An exposed leucine, next to a histidine and a proline in a surface loop, is the landmark of this site on Regulator of G protein signaling 10 (RGS10). The starting binder was a 67-residue helical minibinder. All structures and binding effects described here came from computation, not from measurement.

Target sequence: MFNRAVSRLSRKRPPSDIHGSDGSPSSSQQNPKSTAKWAASLENLLEDPEGVKRFREFLKKEFSEENVLFWLACEDFKKTQDKKQMQEKAKEIYMTFLSSKASSQVNVEGQSRLNEKILEEPHPLMFQKLQDQIFNLMKYDSYSRFLKSDLFLKHKRTEEEEEDAPDAQTAAKRASRIYNT

Starting binder: SIEEEIREIRELIAEIEAEIEYWDTELKAAERAGASKEYISMLEDILIELWETEFELKEELKELEAQ

Here is the predicted structure of the unmutated complex.
């Protein structure tokens, strides 16, 4: 379920940056690195399935993974067209994240406006204001720490080493020269 | 009469549903075009108000039909 939601969310909110692998030569013309896109905005991070995977890993260590799970569930909910499925998903989101007895309760205000009647006749934006609260909570808290985390910095360093690896290019050229001579 | 009130509420609901369809189309187009967050939020607020209004009208309609 959540993996499908992540895939749909990545397609629904494309970044302004182009992400494609075009195989550019070793000139200064490069597509933005994944970590550069993730650091540019939380939107970019959440659009990339790899970004979501790593951000969830970080949030698990901080015991706040429910925040991104709630956000993703709301994105999937908005794309649901079948009325019966929408009703089922609305009840699931409420019971999982918003109820006073929720197993993965998120810290939002205004969830009391969601009552039994609206859960029986949901609309696609019924969670939007709550989703925005969680997005901002992550943006100004967890996301800031993620960008400073060993998890993120290690991945960034690895990407920079792969891109700036003159040893890899030089070793390949030297190996080719030795092997072919 | 109650029958006239029911007819008027059904007409209002139909008008609200047409507005919802129009603004939902505008929201989706704005999202595809990469419109600003402020503009997208404005469209979302319009739709939320329309859906809340429709909900209230449908609840009133149920009350009248039960009479």
């Amino acid at each position: 379920m959540f993996n499908r939601a992540v895939s749909r969310l990545s397609r629904k909110r494309p970044p302004s940056d182009i992400h494609g692998s075009d195989g550019s030569p070793s000139s200064s013309q490069q597509n933005p690195k994944s970590t550069a896109k993730w650091a540019a905005s939380l939107e970019n991070l959440l659009e990339d399935p790899e970004g979501v995977k790593r951000f969830r890993e970080f949030l698990k260590k901080e015991f706040s993974e429910e925040n991104v799970l709630f956000w993703l569930a709301c994105e999937d909910f908005k794309k649901t067209q079948d009325k019966k499925q929408m009703q089922e998903k609305a009840k699931e989101i409420y019971m999982t994240f918003l109820s006073s007895k929720a197993s993965s309760q998120v810290n939002v205000e205004g969830q009391s406006r969601l009552n039994e009647k609206i859960l029986e006749e949901p609309h696609p934006l019924m969670f939007q204001k709550l989703q925005d609260q969680i997005f901002n909570l992550m943006k100004y808290d967890s996301y800031s720490r993620f960008l400073k985390s060993d998890l993120f910095l290690k991945h960034k360093r690895t990407e920079e080493e792969e891109e700036d690896a003159p040893d890899a290019q030089t070793a390949a050229k030297r190996a080719s020269r030795i092997y072919n001579t | 009469s109650i029958e006239e009130e029911i007819r008027e509420i059904r007409e209002l609901i139909a008008e609200i549903e047409a507005e919802i369809e129009y603004w939902d189309t505008e929201l989706k187009a704005a999202e595809r075009a990469g419109a600003s967050k402020e503009y997208i939020s404005m469209l979302e607020d319009i739709l939320i108000e329309l859906w809340e209004t429709e909900f209230e009208l449908k609840e009133e309609l149920k009350e009248l039909e039960a009479q």

That leucine is the target's L125. The binder's second helix met it with E44, L47, I48 and W51, and further along, F55 lay against target K117 and I118. Every swap below was made in the binder, and each candidate was compared with the running best, initially the starting design.

The first candidate combined I48->Y and F55->M, and predicted affinity was much lower. I48 had rested on target L125 and K129, but the variant could not be placed reliably. Tyrosine may have been too bulky, or flexible methionine a poor substitute for the ring at 55.

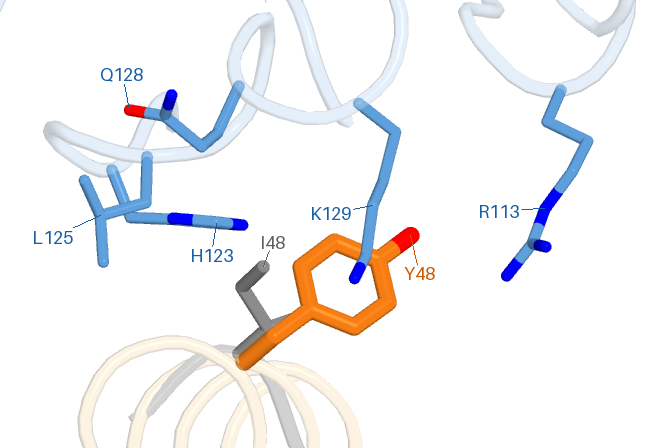
I48->Y laid onto the earlier pose near target L125, Q128 and K129, with the old side chain gray, the new one orange and target residues blue. Throughout, dashed lines are the polar contacts of just the one model drawn; the text follows the consensus of the predictions, so the two can differ.

D45->Q with L47->M also gave much lower predicted affinity. D45 had formed a salt bridge with target K129, which neutral glutamine cannot do, and L47 had touched target L125. With no dependable model of the complex, either change could have been responsible.

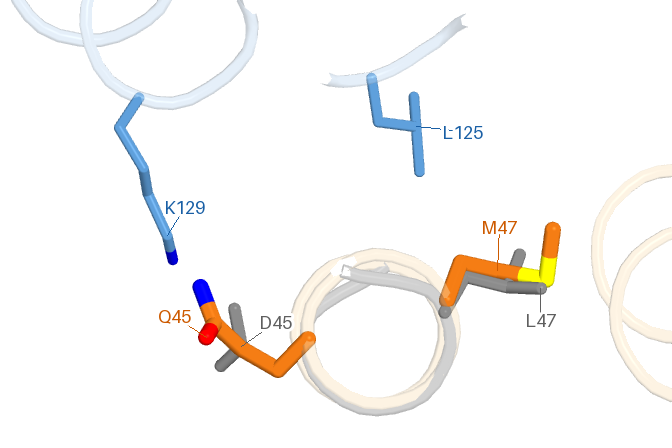
L47->M and D45->Q on the earlier pose, beside target L125 and K129.

With Y39->R and E44->R, predicted affinity was higher. Y39 had lacked a stable partner, whereas R39 lay along target S16 and D17 and hydrogen-bonded to the D17 backbone. R44 kept the contacts with target L125 and Q128 and removed a like-charge pairing with target D132, though it created another with K78. The added loop contact and the charge reversal may both have helped. This became the running best.

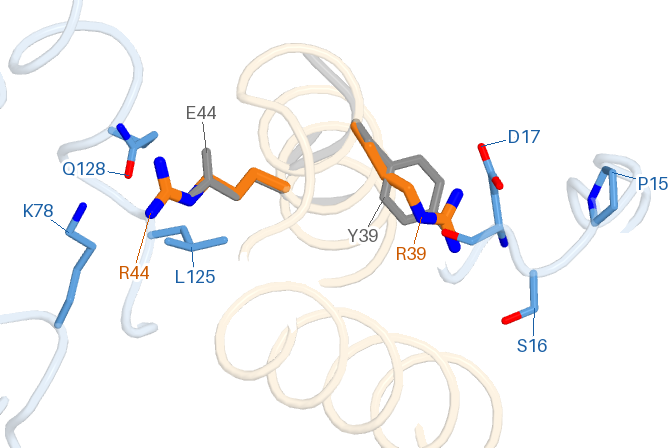
Y39->R and E44->R near target S16, D17, K78, L125 and Q128, with the old binder laid onto the new pose.

Next came E26->A and E52->R, for which predicted affinity was far lower. E26, in the first helix, had hydrogen-bonded to target S16, and E52 had paired with target R8. No convincing pose emerged, but an arginine facing another arginine would plausibly be repelled.

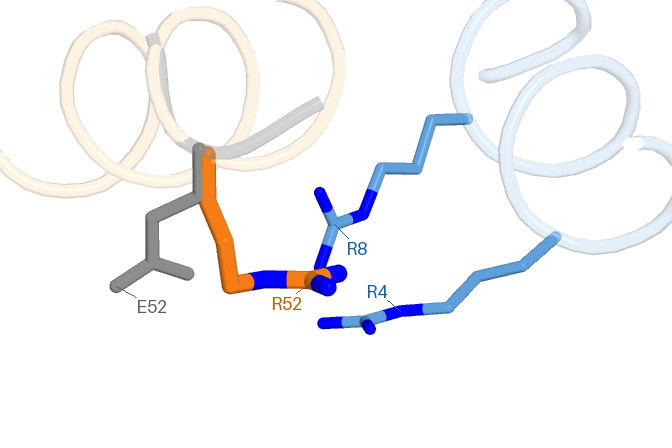
E52->R on the earlier pose, with target R4 and R8.

E4->A and D24->Y, both in the first helix, resulted in higher predicted affinity. Position 4 had no lasting target contact before or after, and Y24 only grazed target P124, which D24 had not engaged. The contacts hardly explain the gain. Both swaps were carried forward.

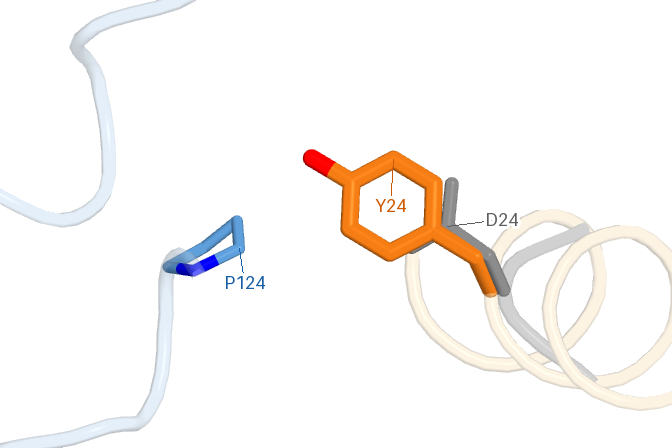
D24->Y beside target P124.

For L47->F, E49->K, E52->N and E59->M together, predicted affinity was much lower. L47 had covered target L125, while the glutamates had formed salt bridges with the target: E49 with R8, E52 with R113 and K129, and E59 with K117. The pose became uncertain, possibly because so much complementary charge was removed.

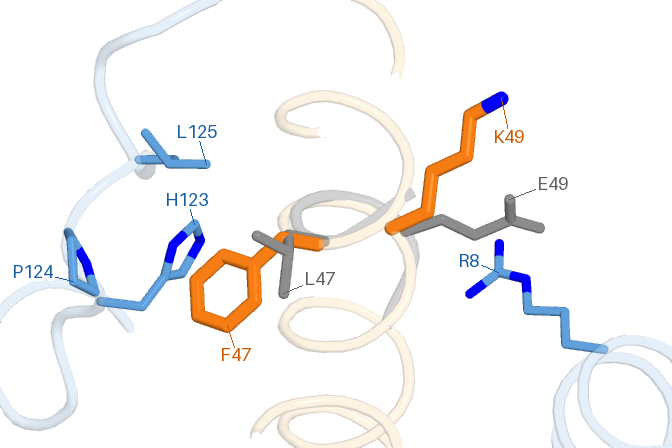
L47->F and E49->K on the earlier pose, near target R8, H123, P124 and L125.

The candidate carrying E5->N, E19->D, W51->Y and E54->R had higher predicted affinity. Y51 preserved the tryptophan's packing on target H123, P124 and L125, so a smaller ring appeared sufficient. R54 newly brushed target H123, N5 stayed out of the interface, and the shorter D19 gave up a salt bridge to target R13.

The binder also shifted. Its E15 took over the bridge to target R13, its W23 reached target I18, and its R39 bonded to the I18 backbone, while some first-helix packing on target F2, L9 and R13 was lost. No single swap can be credited, and all four entered the running best.

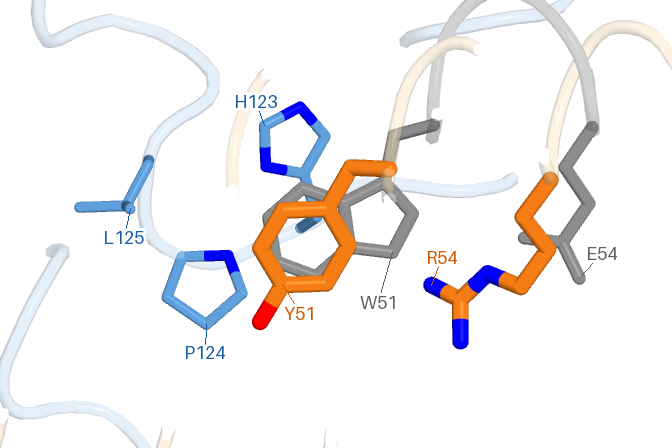
W51->Y and E54->R with target H123, P124 and L125.

R44->S, T53->W, K62->H and Q67->I led to lower predicted affinity. Serine was too short to reproduce the arginine's packing on target L125 and Q128. W53 added target R8 to the threonine's contact with L9, H62 lost a marginal contact with target E121, and position 67 remained unengaged. Thinner coverage of the target's leucine may have outweighed anything the tryptophan added.

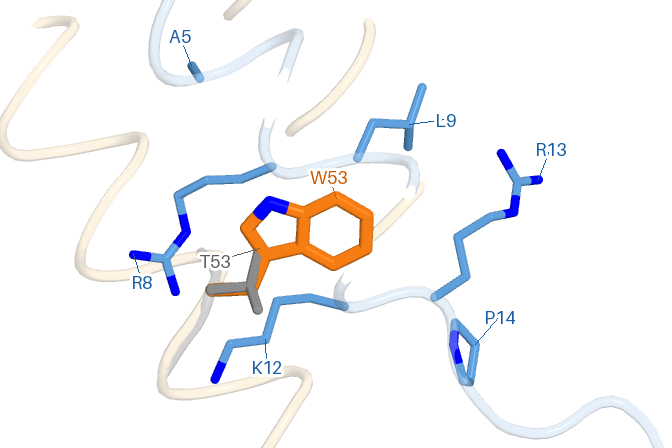
T53->W among target A5, R8, L9 and K12.

After Y51->L and E52->Y, predicted affinity was far lower. These swaps removed the ring over target H123, P124 and L125 and the acid between target R8 and R113. Either could have mattered, and the modelled placement was too uncertain to show new contacts.

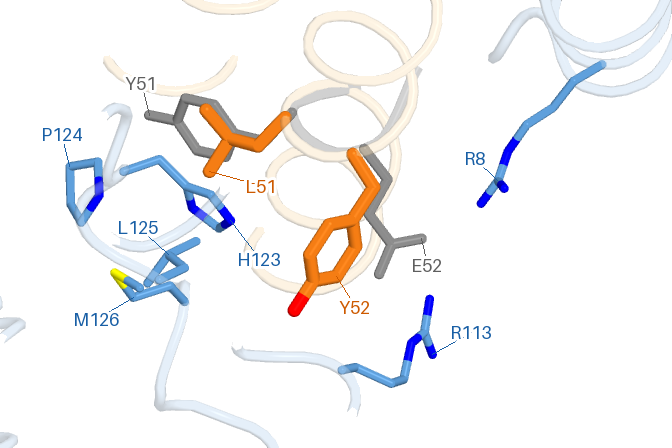
E52->Y and Y51->L on the earlier pose, near target R8, R113, H123 and L125.

W23->I, K37->E, R44->Q and E52->D produced much lower predicted affinity. In a shifted pose, I23 lost the tryptophan's hold on target S16 and I18 and only skimmed L9. E37 turned a salt bridge with target E43 into a like-charge encounter, while Q44 still lay on target L125 and Q128. D52 kept its charge but lost the bridges to target R8 and R113, suggesting that reach matters too.

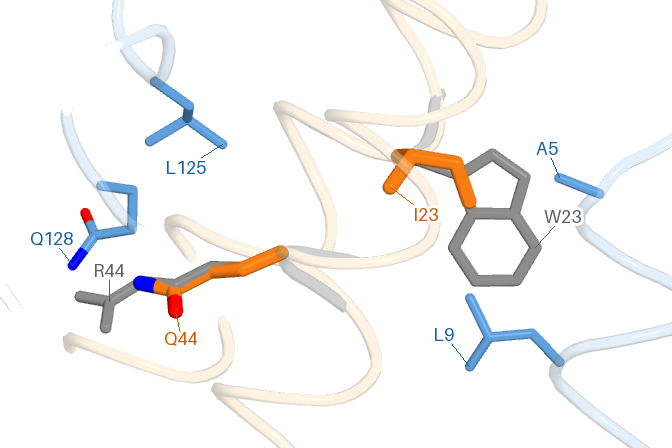
R44->Q and W23->I near target L9, L125 and Q128, with the old binder laid onto the new pose.

The conservative pair E15->D and F55->Y gave lower predicted affinity. D15 no longer bridged to target R13, and Y55 kept target I118 but let go of K117. A shorter acid and an added hydroxyl may each have loosened the fit.

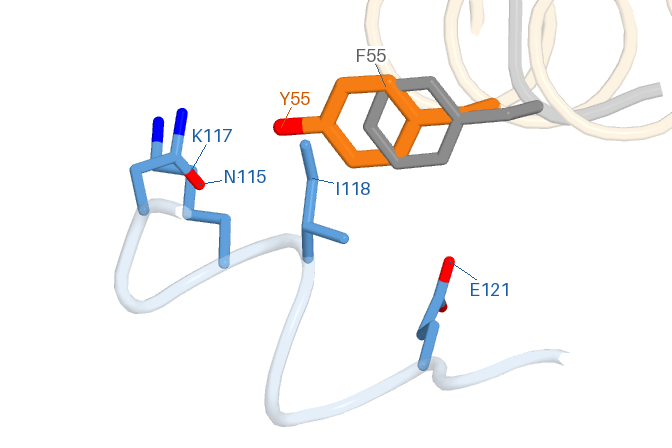
F55->Y beside target K117, I118 and E121.

With K28->R, D45->A, E49->L and E52->F, predicted affinity was much lower. The binder moved, and none of the new side chains held a target contact. K28 had merely grazed target K78 and D45 was already unengaged, so the likelier cost was losing the salt bridges from E49 to target K12 and from E52 to target R8 and R113.

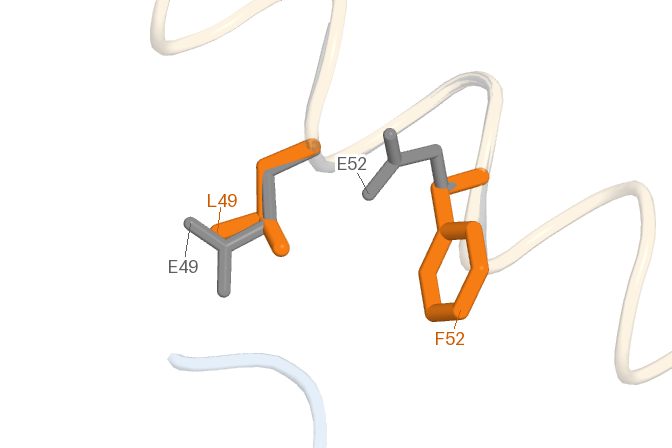
E49->L and E52->F, with the old binder laid onto the new pose and no target residue near enough to draw.

R39->V plus L47->R also left predicted affinity far lower. V39 touched target I18 but could not replace the arginine's hydrogen bond to that backbone, and the contact with target H19 disappeared. R47 still lay on target L125, though it brought charge to a hydrophobic surface. The pose shifted, and a new bridge from binder R44 to target D132 evidently did not compensate.

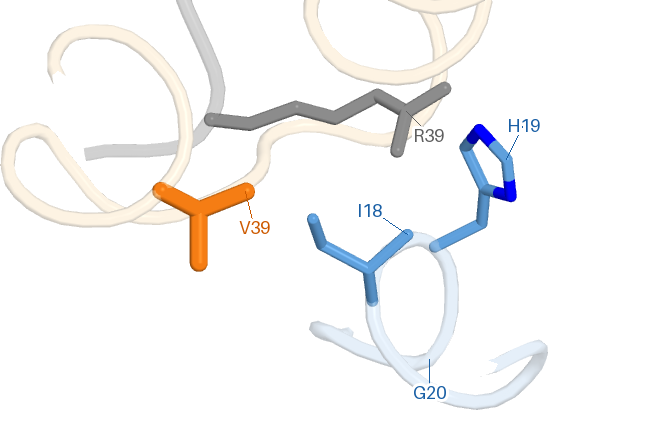
R39->V with target I18, H19 and G20.

Trimming isoleucines with I16->V and I48->V gave lower predicted affinity. V16 still met target L9, and V48 still met target L125, Q128 and K129. The unchanged partners don't explain the drop, although valine fills less space and favors helices less.

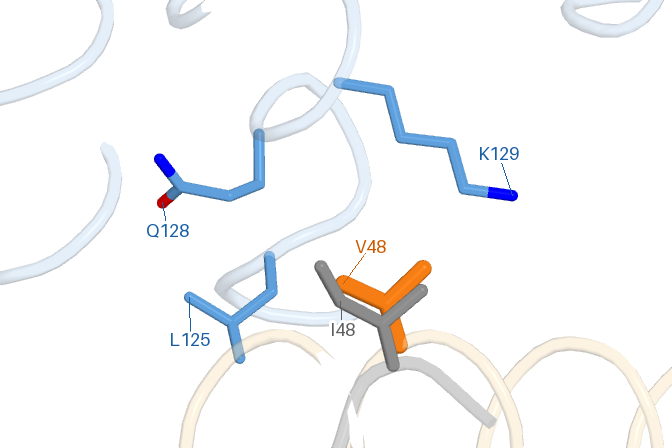
I48->V against target L125, Q128 and K129.

R44->K with E56->A left predicted affinity about the same. K44 retained the arginine's packing and added a hydrogen bond to target Q128, while A56 lost a salt bridge to target R8. The binder's E15 and W23 also lost target R13 and I18. These contacts may have been dispensable, or the effects may have cancelled. Neither swap was kept.

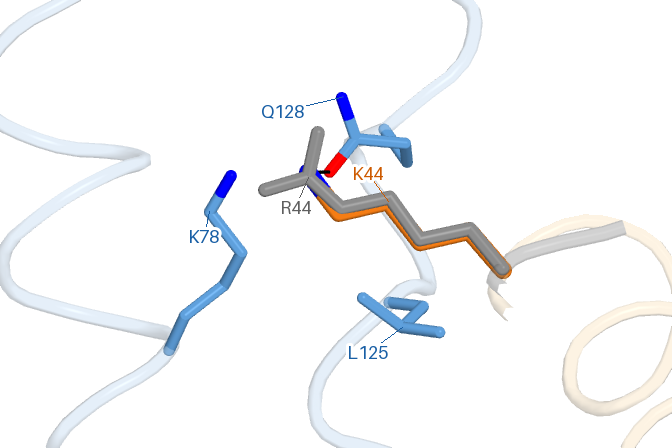
R44->K near target K78, L125 and Q128.

For M42->I and I48->F, predicted affinity was lower. Branched I42 scarcely reached target I18, where methionine had packed, and binder W23 and R39 lost their hold on that residue too. F48 kept target L125 and K129 but traded Q128 for H123. A looser grip on the target's I18 loop is one plausible cause.

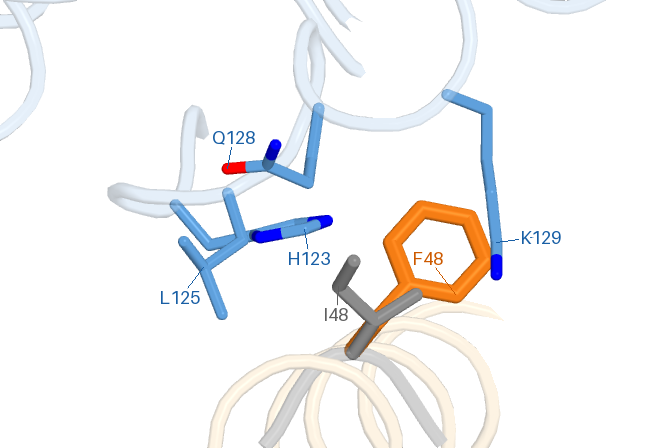
I48->F with target H123, L125, Q128 and K129.

The best design overall carried E4->A, E5->N, E19->D, D24->Y, Y39->R, E44->R, W51->Y and E54->R. Its predicted affinity was much higher than the starting binder's, and its interface was modelled with confidence.

Final binder: SIEANIREIRELIAEIEADIEYWYTELKAAERAGASKERISMLRDILIELYETRFELKEELKELEAQ

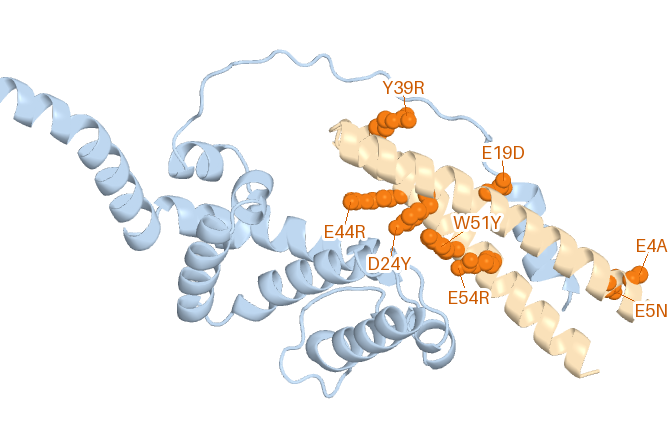
The final complex, with the target pale blue, the binder pale orange and side chains that differ from the start as orange spheres.

Since swaps always came in groups, the lessons for individual positions are inferences. The predictions favor covering target L125 with leucine at binder position 47, isoleucine at 48, an aromatic ring at 51 and a long side chain such as arginine or lysine at 44. They favor phenylalanine at 55 against target K117 and I118, and binder R39, M42 and W23 around target I18.

Charge should complement the target, with binder K37 facing E43 and glutamates at binder positions 49, 52 and 59 facing K12, R8/R113 and K117. E52 stood out, as every candidate that replaced it had much lower predicted affinity. The predictions argue against shortening or neutralizing that acid, reversing the paired charges, or resizing the aliphatic side chains at 47 and 48.